A histidine on a helix, flanked by a glutamine and an isoleucine, marks the centre of this site on ArsD, the arsenical resistance operon transcriptional repressor from Arthrobacter. Our binder is an antibody Fv. Every structure and every effect on binding here is a computer prediction, not a measurement.

The target sequence: MPAIRIYEDHADTGAGGPDTDQTLMDLADNVRHLQSLGADIVRYDLASEPAAFTQGEIVRMFMQHIGSKGLPLTTVDGITVGTGTYPNRQQLLTFAGLDKATQE

The starting binder: VH: QVQLQESGPGLVQPSQSLSITCTVSGFTPTNYIEHWVRQSPGKGLEWLGVIALGEGSRYNAAFISRLSISKDNSKSQVFFKMNSLQTNDTAIYFCVRVEFQEQLTVYWGQGTLVTVSA VL: DVLMTQTPLSLPVSLGDQASISCRSSQTLLDRFGETVLEWYLQKPGQSPKLLIYKVSNRASGVPDRFSGSGSGTDFTLKISRVEAADLGVYYCFQTLESSATFGGGTKLEIK

Predicted structure:
Amino acid sequence: MPAIRIYEDHADTGAGGPDTDQTLMDLADNVRHLQSLGADIVRYDLASEPAAFTQGEIVRMFMQHIGSKGLPLTTVDGITVGTGTYPNRQQLLTFAGLDKATQE
Amino acid sequence: QVQLQESGPGLVQPSQSLSITCTVSGFTPTNYIEHWVRQSPGKGLEWLGVIALGEGSRYNAAFISRLSISKDNSKSQVFFKMNSLQTNDTAIYFCVRVEFQEQLTVYWGQGTLVTVSA
Amino acid sequence: DVLMTQTPLSLPVSLGDQASISCRSSQTLLDRFGETVLEWYLQKPGQSPKLLIYKVSNRASGVPDRFSGSGSGTDFTLKISRVEAADLGVYYCFQTLESSATFGGGTKLEIK
């Protein structure tokens, strides 16, 4: 299973308003759904889990050069696949190898 | 070998906008970010901003009102735009790629001279 | 913004001399994760800058061990144990904190 990691700063999302709140609710629902299918997806929040932001060189260097304003950061097996936006359901299915296009 | 090439206008008149394209070649990108830096005789090296693979960006506060950085990953291009140029914006403009796989690697373009002259 | 002050602005040397370049930051360069974020670049005449040192003391790939970086807090030093002609040029320190990035003003290493 591809290792999907989503690095987030929830404290910074409050300025985004109702659309950001819905996006985060959708993400939570989508992550739970894909996890129930066996996907390896982990979410990290900067304030709650700061140690996670030092575990890999990609996220470490991202924080040093871009900073928290560039979050969220999404990686698949250590490769950056998204910055600045949250993945939607179809993107998560693709990253996990659970969509029709990647299964063919 | 990773190579960066800036392509810009050379000469710009005051109050006009500057657009520079950074084209990256040499291998399939994995994990990288790109900075923009300029160099002038009176100010040395000045950091202008940075962009990650997607939409994440950060700008120098002194330039944020007139600067934007964007990219097209399908073409391996990063775009730099700065509005309202004045003569003290005359400089060599660089794109700078930082890769972080097993160790930090930094690639600089050769730079493009932009002259702002009435 | 973090102000980076380099001294000296010009450093004349003879080949084979030891050289020492100072960089002082207006605030600590320790990031929220406990790392000190300080890099050194060399720009040789007619060339783009190249990374020498990152995270205060780590040499970039291909950089000879006569280059060493040290420091903590707000005071940082680049040392060259035996200057060679290939080392001549302008040295810049550089910091990236979460909200800003800045270069020092440069130190020109040149022959007496």

Numbering runs sequentially along each chain. Binder residues carry VH or VL, and unmarked residues belong to the target. The central histidine, His65, meets VH Ile33, His35 and Val98. Its neighbour Ile66 lies against CDR-H2, which also reaches Thr80 and Thr83 on a strand. CDR-H3 covers Ile58 and Met61, while VL faces Arg60 and Gln64. Each design is compared with the reference, the best so far, beginning with this binder.

VL K55H, in CDR-L2, has a neutral influence on predicted binding. The lysine only grazes Glu57 and Gln64, whereas the histidine rests against Met61 and hydrogen-bonds to Gln64. These added contacts bring no clear advantage, so the lysine stays.

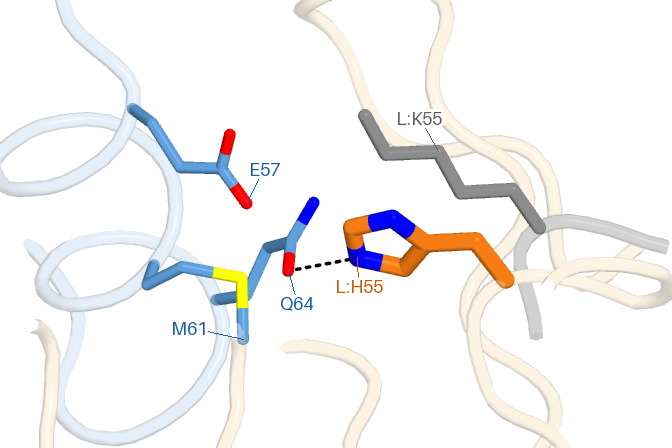
VL K55H near Glu57, Met61 and Gln64, with the old side chain gray, the new one orange and target residues blue. Here and below, any dashes link polar atoms that lie close in one sampled model; a bond that most other predictions lack is treated as absent in the text.

The computed effect of VH L53I on binding is neutral. Moving the branch of this CDR-H2 side chain shifts its contact from Thr80 to Thr83, and VL Thr96 gains contacts with Gln64. Either isomer appears to suit the strand, and the reference stands.

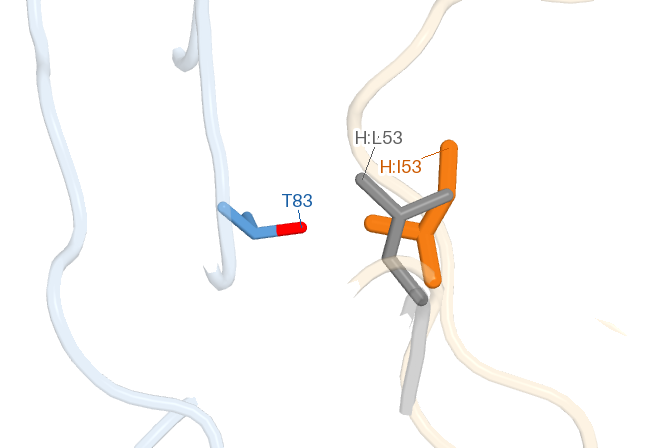
VH L53I beside Thr83.

VL L97Y probably makes no difference to binding in the model. Neither leucine nor tyrosine holds a lasting contact from this CDR-L3 position, so the ring has little to offer. VH Asn31 loses its hydrogen bond to the Thr80 backbone, and the mutation is not kept.

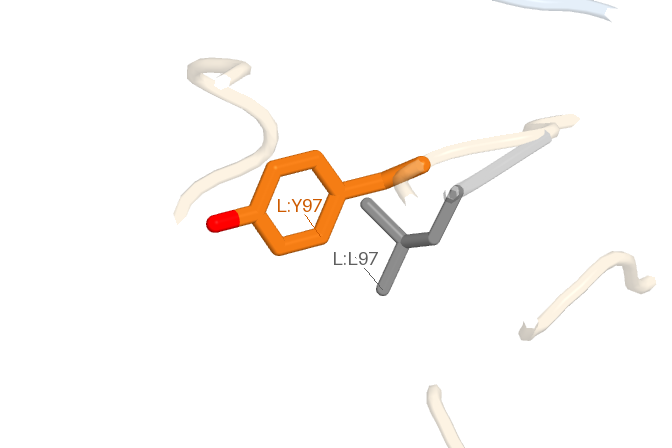
VL L97Y, with no target residue close enough to draw.

Together, VH N31T, R58V and F100V seem to hurt predicted binding. In the reference, VH Asn31 hydrogen-bonds to Gly78 and Thr80, VH Arg58 bonds to the backbone of His65 and Ile66, and VH Phe100 covers Ile58 and Met61. Short, branched replacements plausibly lack the reach for these jobs. However, the mutant cannot be placed reliably on the target, and we cannot blame any single mutation. All are dropped.

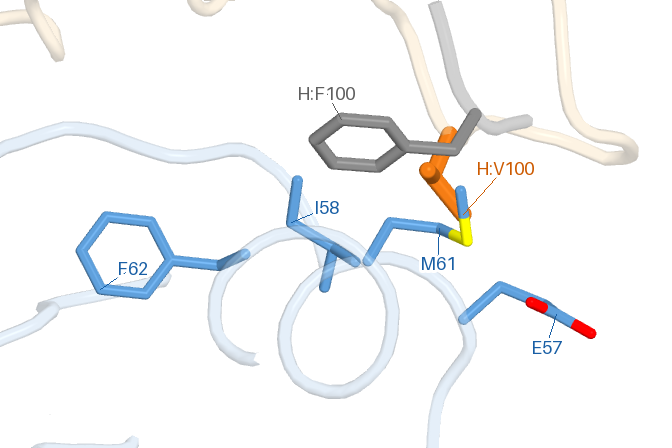
VH F100V, placed on the reference pose, with Glu57, Ile58, Met61 and Phe62.

With VL T96I, the binder is predicted to grip the target better. The CDR-L3 threonine hydrogen-bonds to the Gln64 backbone, while isoleucine gives up that bond and lies against both Gln64 and His65. Burying a polar group costs its contacts with water, so nonpolar cover may be worth more here than the hydrogen bond. This design becomes the reference.

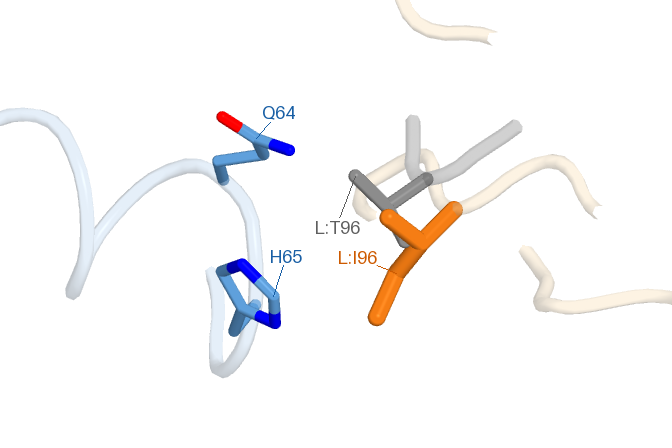
VL T96I beside Gln64 and His65.

VH G56T, in CDR-H2, leaves modelled binding about where it was. Glycine offers Thr83 only a backbone hydrogen bond. Threonine touches Gly70 and bonds to Thr83 and the Gly84 backbone. Meanwhile VH Arg58 gains contact with Lys69 but loses its bond to the His65 backbone, which may offset the gain. The reference is unchanged.

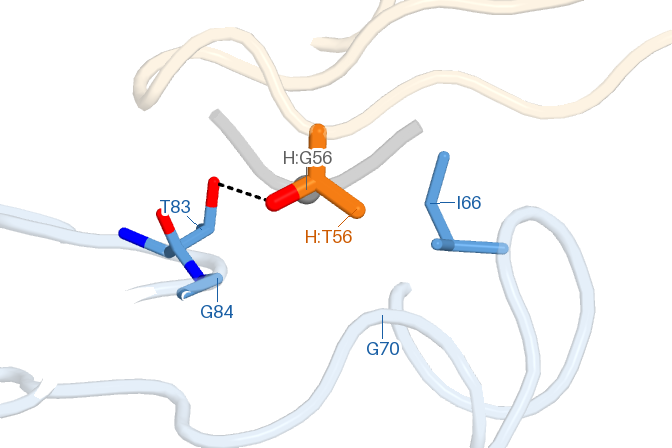
VH G56T among Ile66, Gly70, Thr83 and Gly84.

The predicted effect of VH H35E with VH V50M is strongly negative. VH His35 normally lies against His65 and hydrogen-bonds to it, while VH Val50 touches Ile66. A charged carboxylate and a longer methionine may fit poorly at this close-packed centre. That remains an inference, since the mutant's pose is uncertain and the mutations come together. Neither is kept.

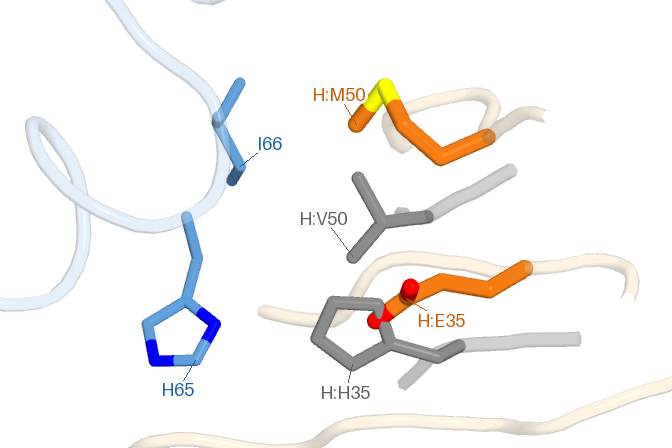
VH V50M and H35E near His65 and Ile66.

VH N31S with VH E55D probably does little to computed binding. Serine trades the asparagine's hydrogen bonds and Ile58 contact for contacts with Thr80, Gly82 and Thr83, and VH Thr30 picks up a bond to the Val81 backbone. The shorter aspartate loses the glutamate's hold on Thr83 and Thr85. This edge seems able to rearrange at little cost, and we keep the reference.

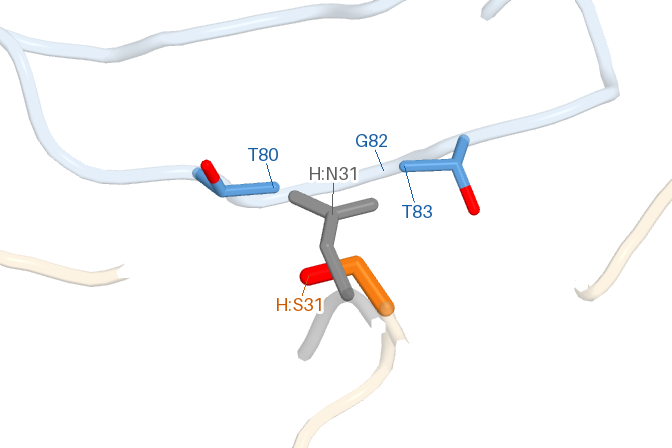
VH N31S beside Thr80, Gly82 and Thr83.

The VH G56K change seems to do nothing for predicted binding. In place of the glycine's bond to Thr83, lysine reaches Gly70 and Gly84 and bonds to the Leu71 backbone. Other contacts with the strand appear, but VH Ala52 leaves Ile66 and VH Arg58 loses its bond to His65. Like threonine, lysine fits without a net gain, and it is not adopted.

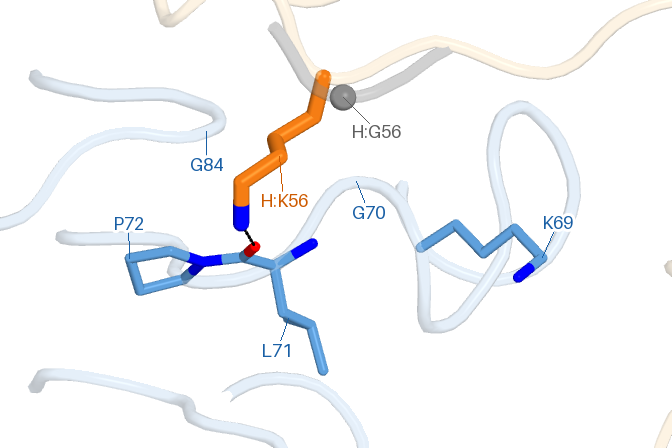
VH G56K near Lys69, Gly70, Leu71 and Gly84.

With VH A52H, G56T and L104Y, the modelled binder grips the target far better. VH Ala52 touches Ile66 and Thr83, whereas the histidine ring spans Phe62, Ile66 and Thr80, apparently filling space between helix and strand. VH Thr56 hydrogen-bonds to Thr83. In CDR-H3, VH Tyr104 reaches Met61, where the leucine in this reference has no stable contact. VL Glu35 also gains a bond to Gln64. Because G56T alone is neutral, the rings are the likelier contributors, though we cannot divide the credit. All three enter the new reference.

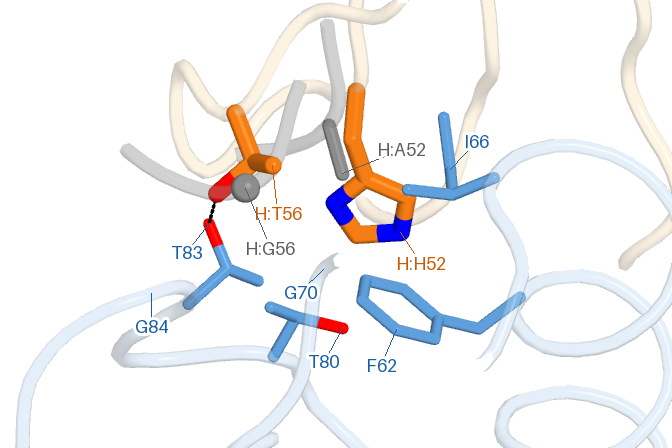
VH A52H and G56T with Phe62, Ile66, Thr80 and Thr83.

Combining VH F100Y with VL L97I favors predicted binding to the target. Tyrosine covers Glu57, Ile58 and Met61 just as phenylalanine does, and the isoleucine only brushes Gln64, where leucine has no lasting contact. The direct contacts therefore explain little. New hydrogen bonds appear elsewhere, from VH Thr56 to the Thr83 backbone, VL Arg32 to Ser68, and between the backbones of VL Glu98 and Gln64, so the loops may settle better. Both mutations join the reference.

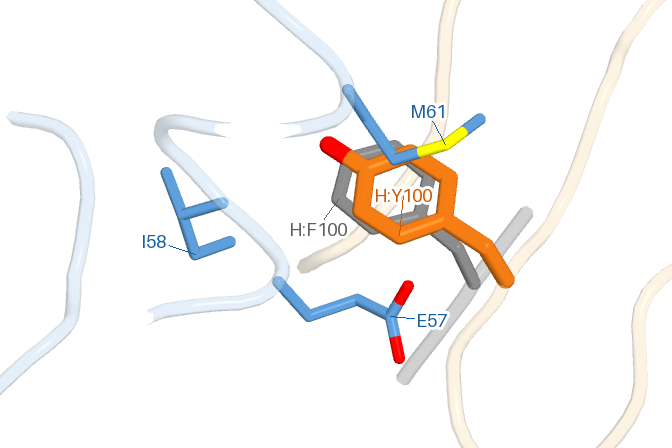
VH F100Y against Glu57, Ile58 and Met61.

The computed effect of VH S57A, VL E35K and VL A101G together is strongly negative. VH Ser57 and VL Ala101 have no regular target partners, but VL Glu35, in CDR-L1, forms a salt bridge with Arg60 and a hydrogen bond with Gln64. Lysine would set a positive charge against the arginine. This makes the charge reversal the main suspect, although no trustworthy pose emerges to check it. The reference stays.

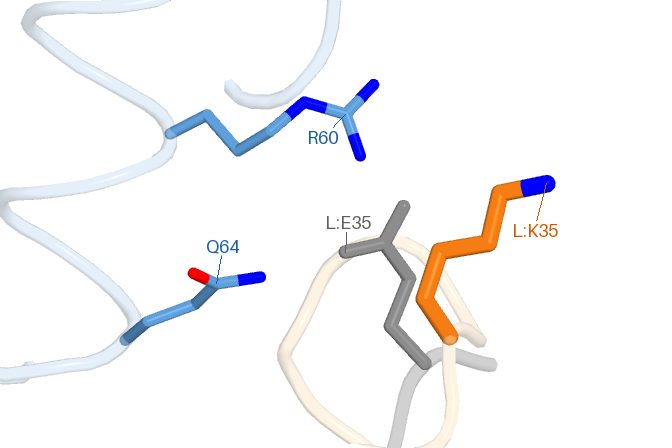
VL E35K, placed on the reference pose, with Arg60 and Gln64.

VH T30P, H52A and R58N together probably impair binding in the model. Proline makes closer contact with Ile79 than threonine does. Alanine keeps Ile66 but gives up Phe62, Thr80 and Thr83, and asparagine loses the arginine's contacts with Ile66 and Lys69. VH Thr56 also loses bonds to Thr83, though VH Asn31 regains those to Gly78 and Thr80. Thinner packing by CDR-H2 is a plausible cause, and the design is set aside.

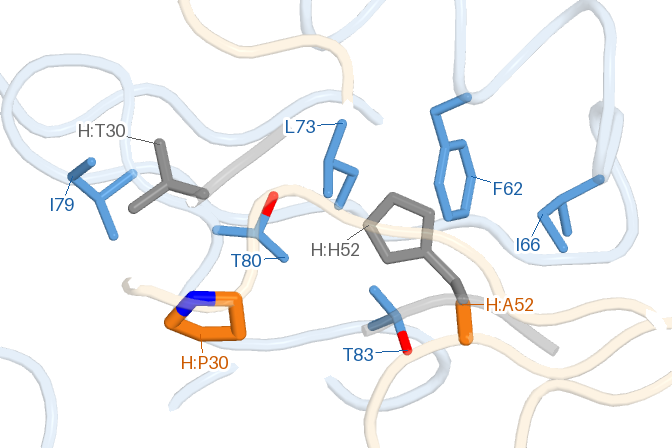
VH H52A and T30P with Phe62, Ile66, Ile79 and Thr80.

Pairing VH T30P with VL S99G seems neither to help nor to hurt predicted binding. Proline again rests on Ile79. In CDR-L3, glycine loses the serine's contacts with Ile66, but keeps the backbone bond to His65 and adds one to Gln64. The main chain may do most of the work at this position. Neither mutation is carried forward.

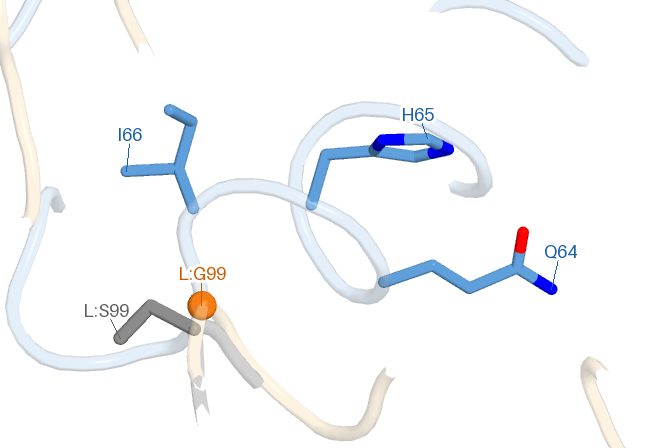
VL S99G beside Gln64, His65 and Ile66.

With VH R58N alone, the binder is expected to grip the target far worse. Asparagine hydrogen-bonds to the Ile66 backbone, but lacks the long stem that arginine lays across Ile66 and Lys69. VH His52 and Thr56 lose contacts with Thr83, and VL Ser99 no longer lies against Ile66. Renewed bonds from VH Asn31 do not compensate. Arginine's reach seems to support this whole region, and it stays. The contacts do not explain why the preceding triple mutant containing R58N suffers less.

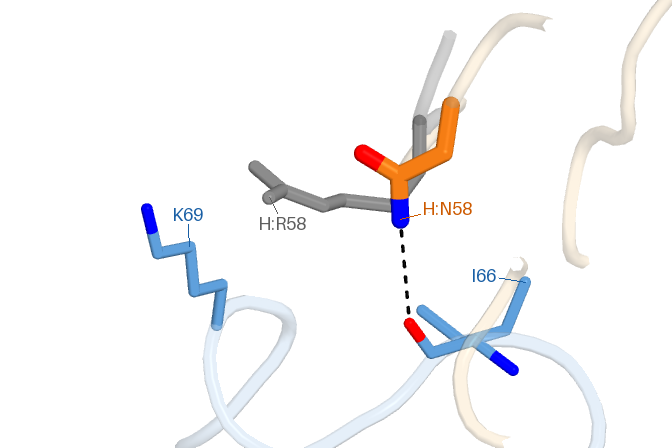
VH R58N beside Ile66 and Lys69.

VH Q101G combined with VL E35K strongly disfavors computed binding. Neither glutamine nor glycine holds the target at this CDR-H3 position. The lysine loses the glutamate's links to Arg60 and Gln64 and finds no other partner. The binder shifts on the target, and VH Thr56 loses its bond to the Thr83 backbone. Charge repulsion again fits the result, and the reference stands.

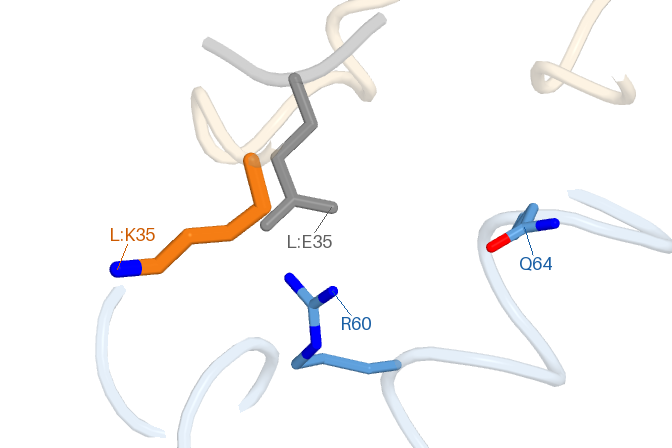
VL E35K with Arg60 and Gln64.

The predicted effect of VH Q101G alone is neutral. Glycine gains a backbone hydrogen bond to Glu57, where glutamine has no steady partner, but this does not earn it a place in the reference. Since this mutation is harmless by itself, VL E35K most likely causes the loss in the preceding pair.

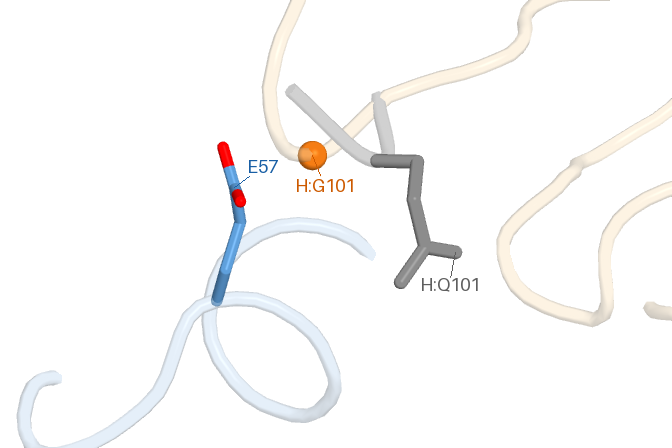
VH Q101G near Glu57.

The best design overall carries VH A52H, G56T, F100Y and L104Y with VL T96I and L97I. It is predicted to bind far better than the starting binder, with a confidently modelled interface.

Its sequence: VH: QVQLQESGPGLVQPSQSLSITCTVSGFTPTNYIEHWVRQSPGKGLEWLGVIHLGETSRYNAAFISRLSISKDNSKSQVFFKMNSLQTNDTAIYFCVRVEYQEQYTVYWGQGTLVTVSA VL: DVLMTQTPLSLPVSLGDQASISCRSSQTLLDRFGETVLEWYLQKPGQSPKLLIYKVSNRASGVPDRFSGSGSGTDFTLKISRVEAADLGVYYCFQIIESSATFGGGTKLEIK

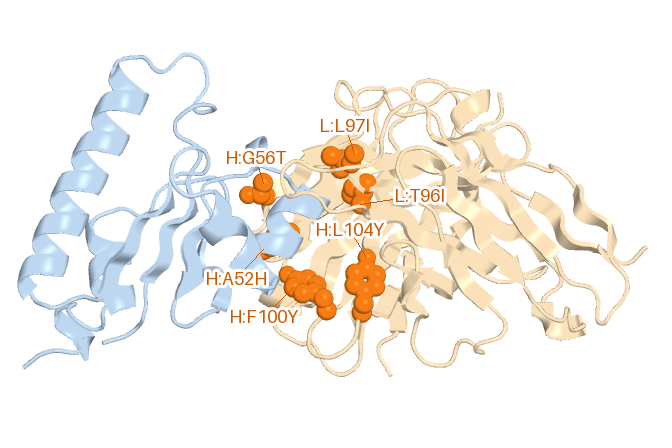
The whole final complex, with the target pale blue, the binder pale orange and side chains that differ from the start as orange spheres.

For this target, the predictions favor close cover of the helix around His65, with nonpolar isoleucine at VL 96 and the original VH His35 and Val50 retained against His65 and Ile66. They favor a long side chain at VH 58, arginine among those tried, across Ile66 and Lys69, and an acidic VL 35 opposite Arg60. Rings also feature in the best design: histidine at VH 52 between helix and strand, and tyrosines at VH 100 and 104 over Met61, although each arrives alongside other mutations.

The predictions are more permissive at VH 53, 56 and 101 and at VL 55, where new contacts alone bring no clear gain. They argue against a positive charge facing Arg60, against shortening VH Arg58, and against installing glutamate at VH 35 together with methionine at VH 50.